The target is the VapC45 PIN like domain-containing protein from Micromonospora.

Target sequence: MTRSKPSFASPPEFFVDRCLGKGTPRTLIEAGWTLHMVSDVFPADGQFTGDDEWIEYGLKRGWTMLTQDKRIRNQLPVLNRLVASGLTIHCLSSAELTPAKRAERFERHRDRIWRYGAEGPPGFYVVYEDSVVRRWP

Starting nanobody, numbered sequentially along the chain: EVKLVESGGGLVQPGGSLRLSCAASGFTVSTYHMGWYRQTPGKQRDLVADINIDGRIFYGDSVKGRFTISRDNTKNTVYLQMNSLKPEDTAVYYCAAFSVGDIDPMYWGQGTQVTVSS

Here is the predicted structure of the unmutated complex.
């Protein structure tokens, strides 16, 4: 039985790509997000961990993803598994934001990102300043 | 050679309307994702509206309900109808095109200025 989300939806747990640094997740945790960092899970801050490896780790745990690495869009086997698992990945539209601006961008769209992460539709989303757009599938 | 040429910008009072046009050459607008972006000084370009190959449309939160993107394949042109304009809509507006496999535009127009001021 699927629980209704509008009034009492549990926020999803997020897995945060190494490329977002440590300042962004810290700020989001203070704002109430439940985050797990790739840098905390894998050796050497995850700097040698491939996208398919860290994403699969999160998929098995039901964690939806945050990143700024647009190249993940091109890894179709990974994205197919993400969709089959009913999960999302949210990618910033720019890799040039400061850590504070990254957090601000994600927090601006918190309700939408949390809803998509919890209820779908699954896919690869891009987080613009003024919108969140599903770019795949 | 691929080219995107915007027109229709100008000065308008708050509450007014403008229609931007993006005439494409060197490709067919129905075969690309087409979008409108805007840029204010000191900020990066941001998505205003786009229309996918399959006709799916997305709008920025601040323009939803006021702006309408459309495509006319016979004129190879994409439009942005802008109603109920506000001073915060003041920006340079850019037409953009990108393929389904990409998340960044491959082609950009030169931009057209829209200024909303009383």
């Amino acid at each position: 039985m699927t629980r209704s989300k509008p009034s009492f939806a549990s926020p999803p747990e997020f897995f945060v790509d190494r490329c977002l640094g440590k300042g962004t997740p810290r700020t989001l945790i203070e704002a109430g997000w439940t985050l797990h960092m790739v840098s905390d899970v894998f050796p050497a801050d995850g700097q040698f961990t491939g996208d398919d490896e860290w994403i699969e780790y999160g998929l098995k745990r039901g964690w939806t993803m945050l990143t700024q690495d647009k190249r993940i869009r091109n890894q179709l086997p990974v994205l197919n598994r993400l969709v089959a698992s009913g999960l999302t990945i949210h990618c910033l539209s720019s890799a040039e934001l400061t850590p504070a601006k990254r957090a601000e961008r994600f927090e601006r769209h918190r309700d939408r990102i949390w809803r998509y992460g919890a209820e779908g539709p699954p896919g690869f989303y891009v987080v613009y300043e003024d919108s969140v757009v599903r770019r795949w599938p | 050679e691929v080219k995107l040429v915007e027109s229709g910008g100008g000065l308008v009072q708050p509450g007014g309307s403008l229609r931007l046009s993006c005439a494409a050459s060197g490709f067919t607008v129905s075969t690309y994702h087409m979008g409108w972006y805007r840029q204010t000084p000191g900020k990066q370009r941001d998505l205003v509206a786009d229309i996918n190959i399959d006709g799916r449309i997305f709008y920025g939160d601040s323009v939803k309900g006021r702006f309408t993107i459309s495509r006319d394949n016979t004129k190879n042109t994409v439009y942005l109808q802008m109603n109920s304009l506000k001073p915060e809509d003041t920006a340079v507006y850019y037409c953009a095109a990108f393929s389904v496999g990409d998340i960044d535009p491959m082609y950009w127009g030169q931009g057209t200025q829209v200024t909303v001021s009383s």

All structures here are computed, so every effect on binding is a prediction rather than a measurement.

## Round 1: Val100

Val100→Pro changes a residue in the binder's CDR3 loop that has no lasting contact with the target. In simulations of the complex, the variant is predicted to bind far less favorably than the starting design, which remains the template. It finds no reliable placement. Proline restricts the backbone, which may distort the loop in this particular sequence context.

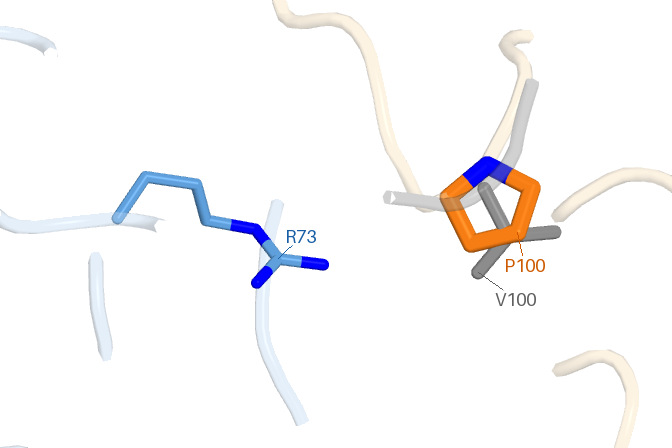
Val100→Pro, with the old side chain in gray, the new one in orange and target Arg73 in blue. Throughout, dashed lines are the polar contacts of just the one model drawn; the discussion ignores those that don't recur across predictions.

## Round 2: Gly101 and Ile103

Gly101→Trp and Ile103→Pro both fall in CDR3. Gly101 grazes target Arg73, while Ile103 rests against target Lys70, Arg73, Phe124, Val126 and Arg135. Relative to the template, the pair is predicted to bind far worse. No dependable complex emerges. Lost isoleucine packing is a plausible cause, though the two edits are not separated.

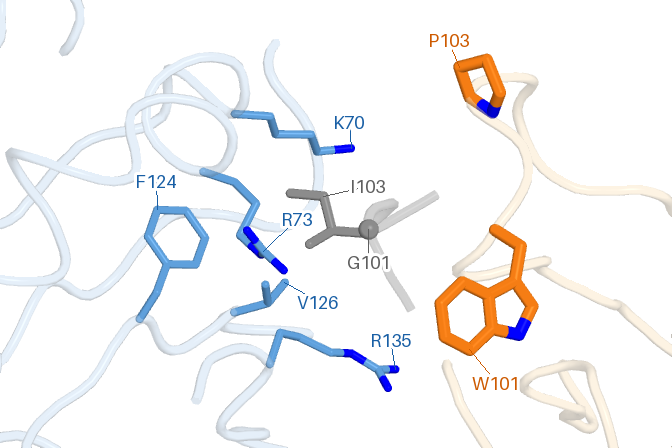
Gly101→Trp and Ile103→Pro laid onto the template's pose, with target Lys70, Arg73, Phe124, Val126 and Arg135.

## Round 3: Gly101 and Ile103

Gly101→Tyr and Ile103→Asp replace the same lightly touching glycine and well-packed isoleucine. Against the target, the modeled variant performs far worse than the template. Its position is uncertain. A carboxylate would probably be costly beside the target's nonpolar Phe124 and Val126, even with basic residues nearby.

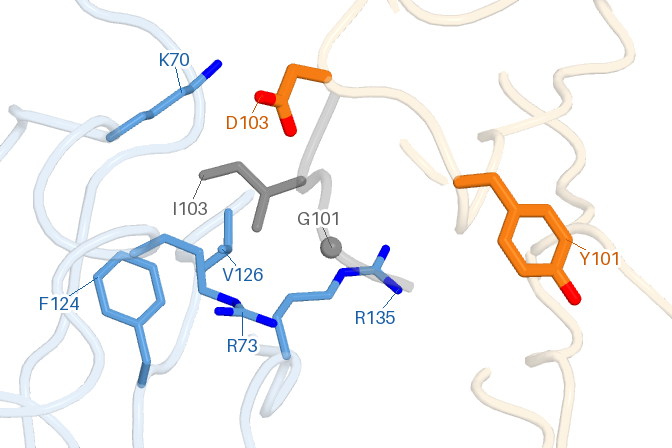
Gly101→Tyr and Ile103→Asp overlaid on the template's pose, with target Lys70, Arg73, Phe124, Val126 and Arg135.

## Round 4: Gly101

Gly101→Phe alone adds an aromatic ring where the binder brushes target Arg73. In simulations, the variant is expected to bind about as favorably as the template, which is kept. The phenylalanine only skims target Arg73 and Asn74. Bulk seems tolerated here, which points to the edits at binder position 103 as the likelier problem in rounds 2 and 3.

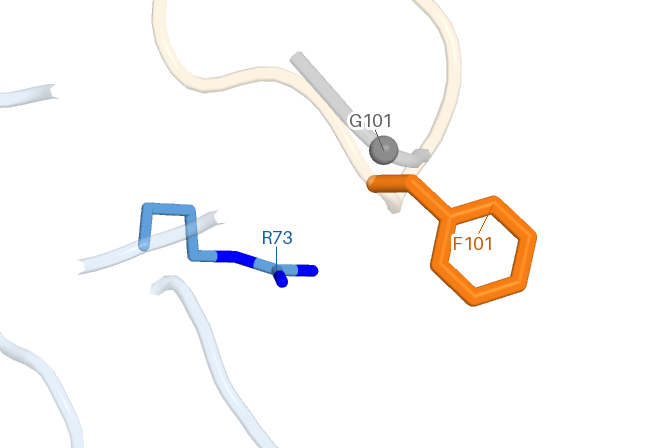
Gly101→Phe beside target Arg73.

## Round 5: Gly101 and Asp104

Gly101→Ala comes with Asp104→Phe in CDR3. The glycine makes little contact, but Asp104 lies against target Lys70 and forms a salt bridge with it. Predicted binding is far weaker than the template's, with no clear docking arrangement. Since position 101 accepts a larger residue, losing the charge pair is the more likely explanation.

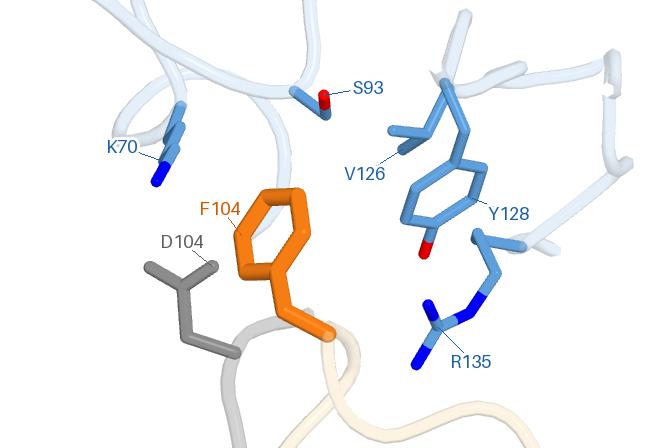
Asp104→Phe with target Lys70, Ser93, Val126, Tyr128 and Arg135.

## Round 6: Asn52

Asn52→Ala trims a binder CDR2 residue in marginal contact with target Arg135. The variant performs far worse than the template in the models and cannot be placed with confidence. So faint a contact does not explain the loss; the amide may help shape CDR2.

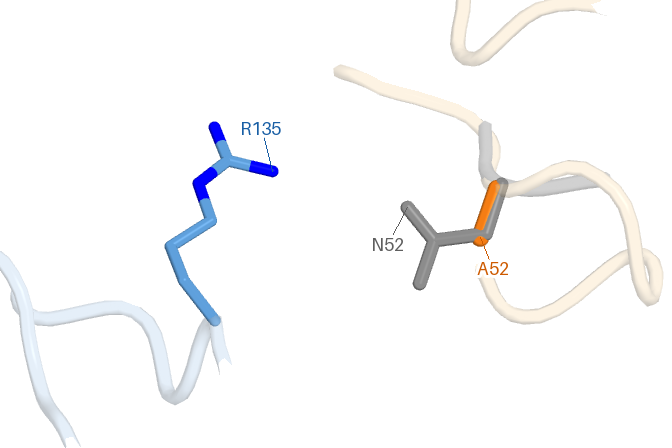
Asn52→Ala laid onto the template's pose, with target Arg135.

## Round 7: Tyr59 and Phe98

Tyr59→Arg alters a CDR2 residue that grazes target Ser131, and Phe98→Glu alters a CDR3 residue that leans on target Arg135. In simulations, this variant is predicted to bind far less favorably than the template. No trustworthy pose results, although glutamate could in principle pair with arginine. Removing either aromatic ring might cost packing at the interface or within the binder.

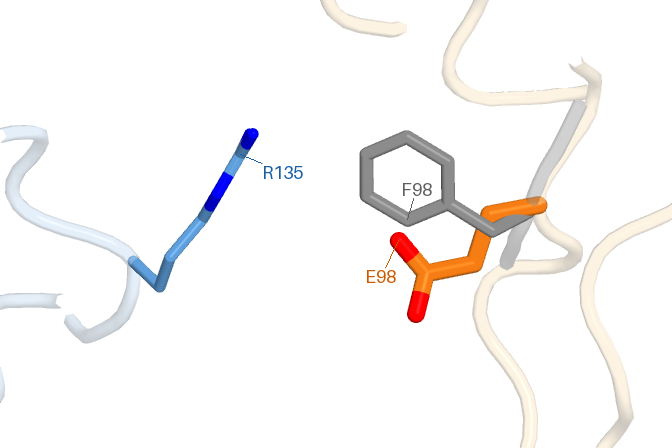
Phe98→Glu overlaid on the template's pose, with target Arg135.

## Round 8: Ile103 and Asp104

Ile103→Leu changes the branching of the side chain on the target's Phe124 and Val126 patch, and Asp104→Glu lengthens the partner of target Lys70. Relative to the template, the pair is expected to bind far worse. The binding geometry is unresolved. Both edits preserve chemical character, so shape or reach probably matters for at least one position.

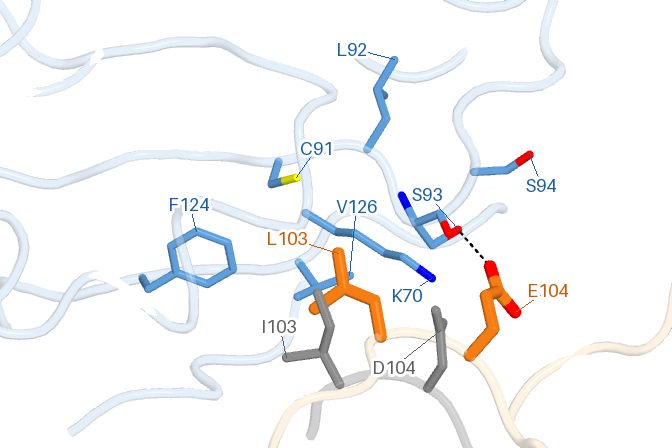
Ile103→Leu and Asp104→Glu among target residues including Lys70, Ser93, Phe124 and Val126.

## Round 9: Ile103

Ile103→Ser alone puts a small polar group where isoleucine meets target Phe124, Val126 and the surrounding basic residues. Against the target, the variant's computed performance falls far below the template's, and no convincing complex forms. This isolates position 103 and suggests that its nonpolar packing anchors CDR3.

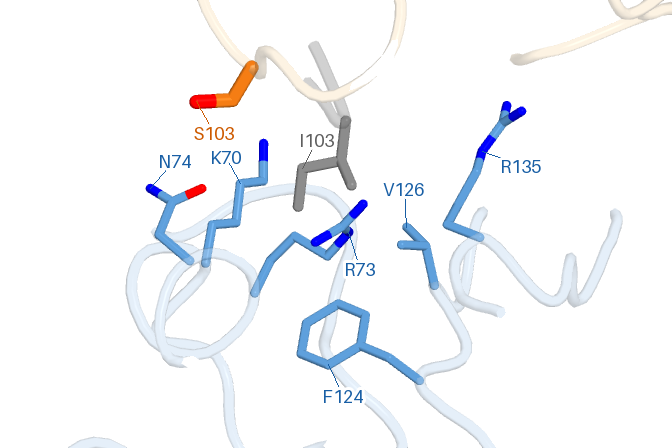
Ile103→Ser laid onto the template's pose, with target Lys70, Arg73, Asn74, Phe124, Val126 and Arg135.

## Round 10: Phe58

Phe58→Asp replaces a CDR2 ring that sits against target Val133. In simulations, the variant is predicted to bind more favorably than the template, and it becomes the new template. Asp58 still touches target Val133 and gains no salt bridge, so contacts alone do not explain the gain. Its negative charge may suit a target strand that also carries Arg134 and Arg135.

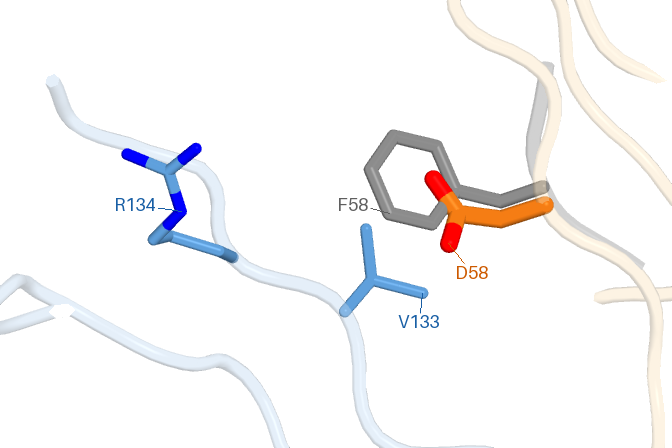
Phe58→Asp with target Val133 and Arg134.

## Round 11: Phe98 and Val100

Phe98→Leu and Val100→Pro are made together on the Asp58 template. Phe98 rests on target Arg135, while Val100 has no steady partner. Relative to the template, the pair is predicted to bind better, and both edits carry forward.

Leu98 keeps the contact with target Arg135, and the backbone at Pro100 hydrogen-bonds to target Arg73. The same proline fares badly in round 1, so its effect appears to depend on context. Leu98, Asp58 or both may let the stiffer loop settle into a useful shape.

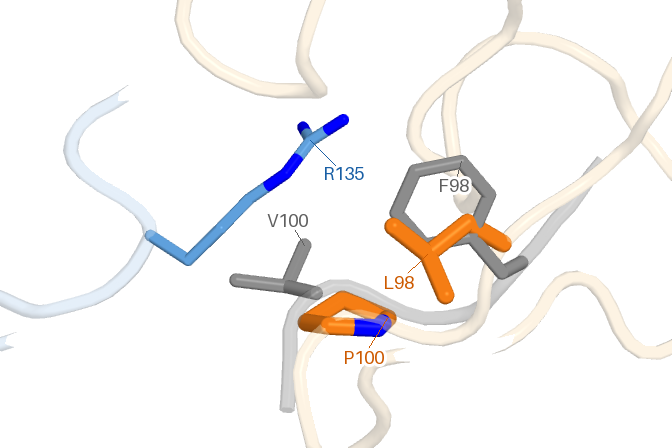
Phe98→Leu and Val100→Pro with target Arg135.

## Round 12: Gly101

Gly101→Ile adds a branched side chain where the template now brushes target Arg73 and Asn74. The modeled variant performs on par with the template, so glycine stays. Isoleucine touches the same residues just as lightly, probably gaining too little packing to matter.

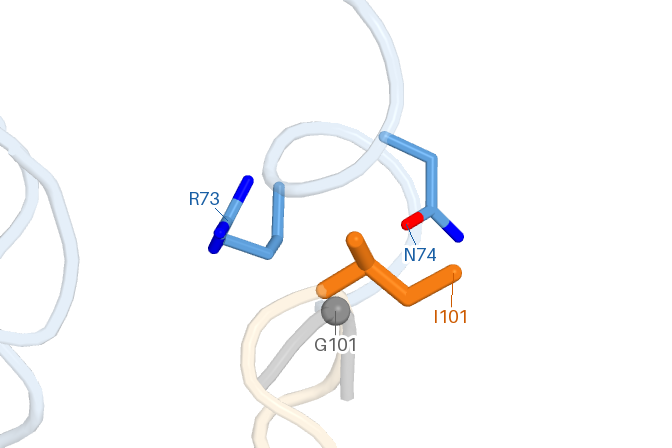
Gly101→Ile beside target Arg73 and Asn74.

## Round 13: Ile103 and Asp104

Ile103→Phe is paired with Asp104→Ser. In this template, Ile103 nestles against target Lys70, Arg73, Phe124 and Val126, and Asp104 retains its salt bridge to target Lys70. In simulations, the variant is expected to bind far less favorably than the template and lacks a well-defined pose. The ring may fit poorly, the missing charge may hurt, or both.

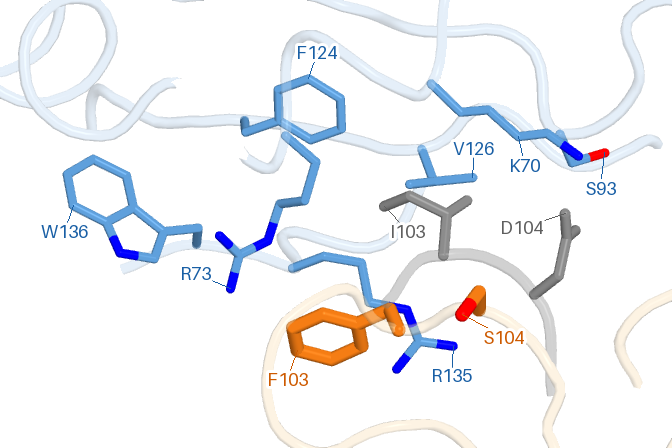
Ile103→Phe and Asp104→Ser overlaid on the template's pose, with target residues including Lys70, Arg73, Phe124 and Val126.

## Round 14: Leu98 and Gly101

Leu98→Tyr and Gly101→Glu replace the leucine lying on target Arg135 and the glycine skimming target Arg73 and Asn74. Relative to the template, the pair is expected to bind worse and is not kept. Tyr98 contacts and hydrogen-bonds to target Arg135, while the Glu101 backbone hydrogen-bonds to target Arg73. These contacts do not explain the decline, though the new bonds may not repay the cost of stripping water from polar groups.

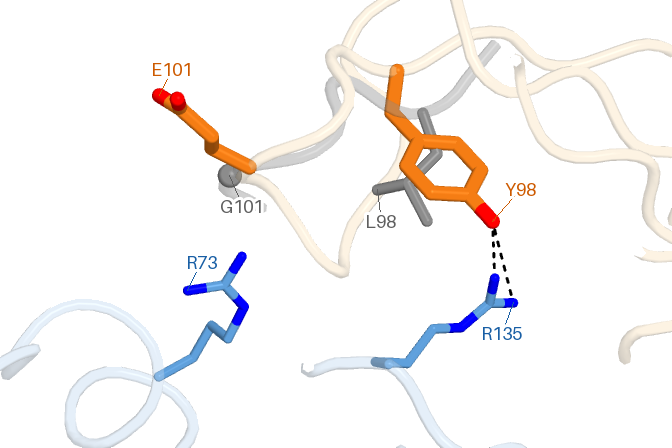
Leu98→Tyr and Gly101→Glu with target Arg73 and Arg135.

## Round 15: Arg56

Arg56→Ile removes a CDR2 arginine that hydrogen-bonds to the backbone of target Arg134 while sitting near its positive charge. Against the target, the variant's predicted performance is about level with the template, which stays. Ile56 makes no persistent contact. Relief from repulsion may offset the lost hydrogen bond.

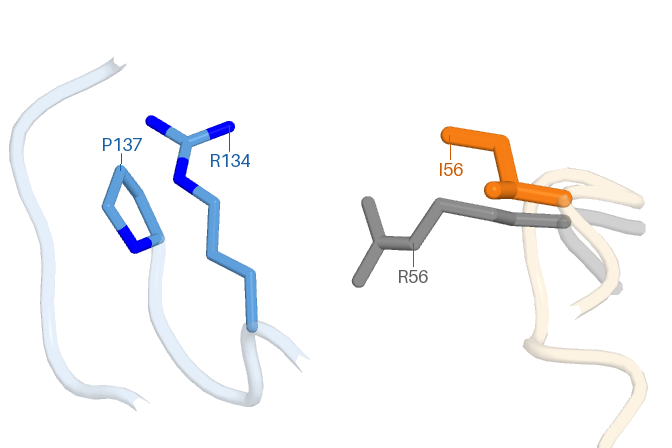
Arg56→Ile with target Arg134 and Pro137.

## The best design

The top-ranked sequence: EVKLVESGGGLVQPGGSLRLSCAASGFTVSTYHMGWYRQTPGKQRDLVADINIDGRIDYGDSVKGRFTISRDNTKNTVYLQMNSLKPEDTAVYYCAALSPGDIDPMYWGQGTQVTVSS

It carries Phe58→Asp, Phe98→Leu and Val100→Pro. It is predicted to bind far better than the starting design, and its interface is modeled with confidence.

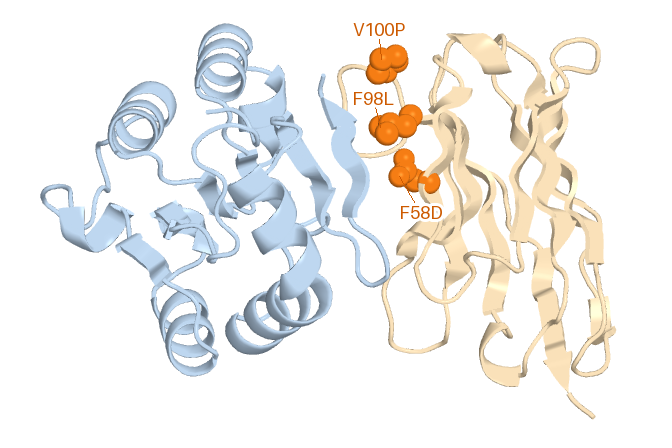
The final complex, with the target in pale blue, the binder in pale orange and the side chains that differ from the start as orange spheres.

## What the predictions favor

The predictions favor a CDR3 with isoleucine at 103, against target Phe124 and Val126, and aspartate at 104, paired with target Lys70. The evidence for Ile103 is more direct, because Asp104 is never edited alone. In CDR2, they favor keeping Asn52 and placing aspartate at 58, by the target's arginine-bearing strand. With Asp58 present, they prefer Leu98 and Pro100 together, engaging target Arg135 and Arg73 respectively.

Unedited binder residues supply much of the remaining modeled interface. Lys43, Asp50 and Asp61 form salt bridges with target Glu129, Arg135 and Arg112, respectively. Binder Gln44 hydrogen-bonds to target Ser94, binder Leu47 lies against target Tyr128, and binder Asp46, Asp61 and Ser62 hydrogen-bond to the target loop around Asp130.

Nonpolar bulk at binder position 101 and isoleucine at 56 bring no predicted gain. The models argue against trimming Asn52, introducing Pro100 alone into the starting sequence, combining Tyr98 with Glu101 or Arg59 with Glu98, and replacing the Ile103 and Asp104 pair, even with close chemical relatives.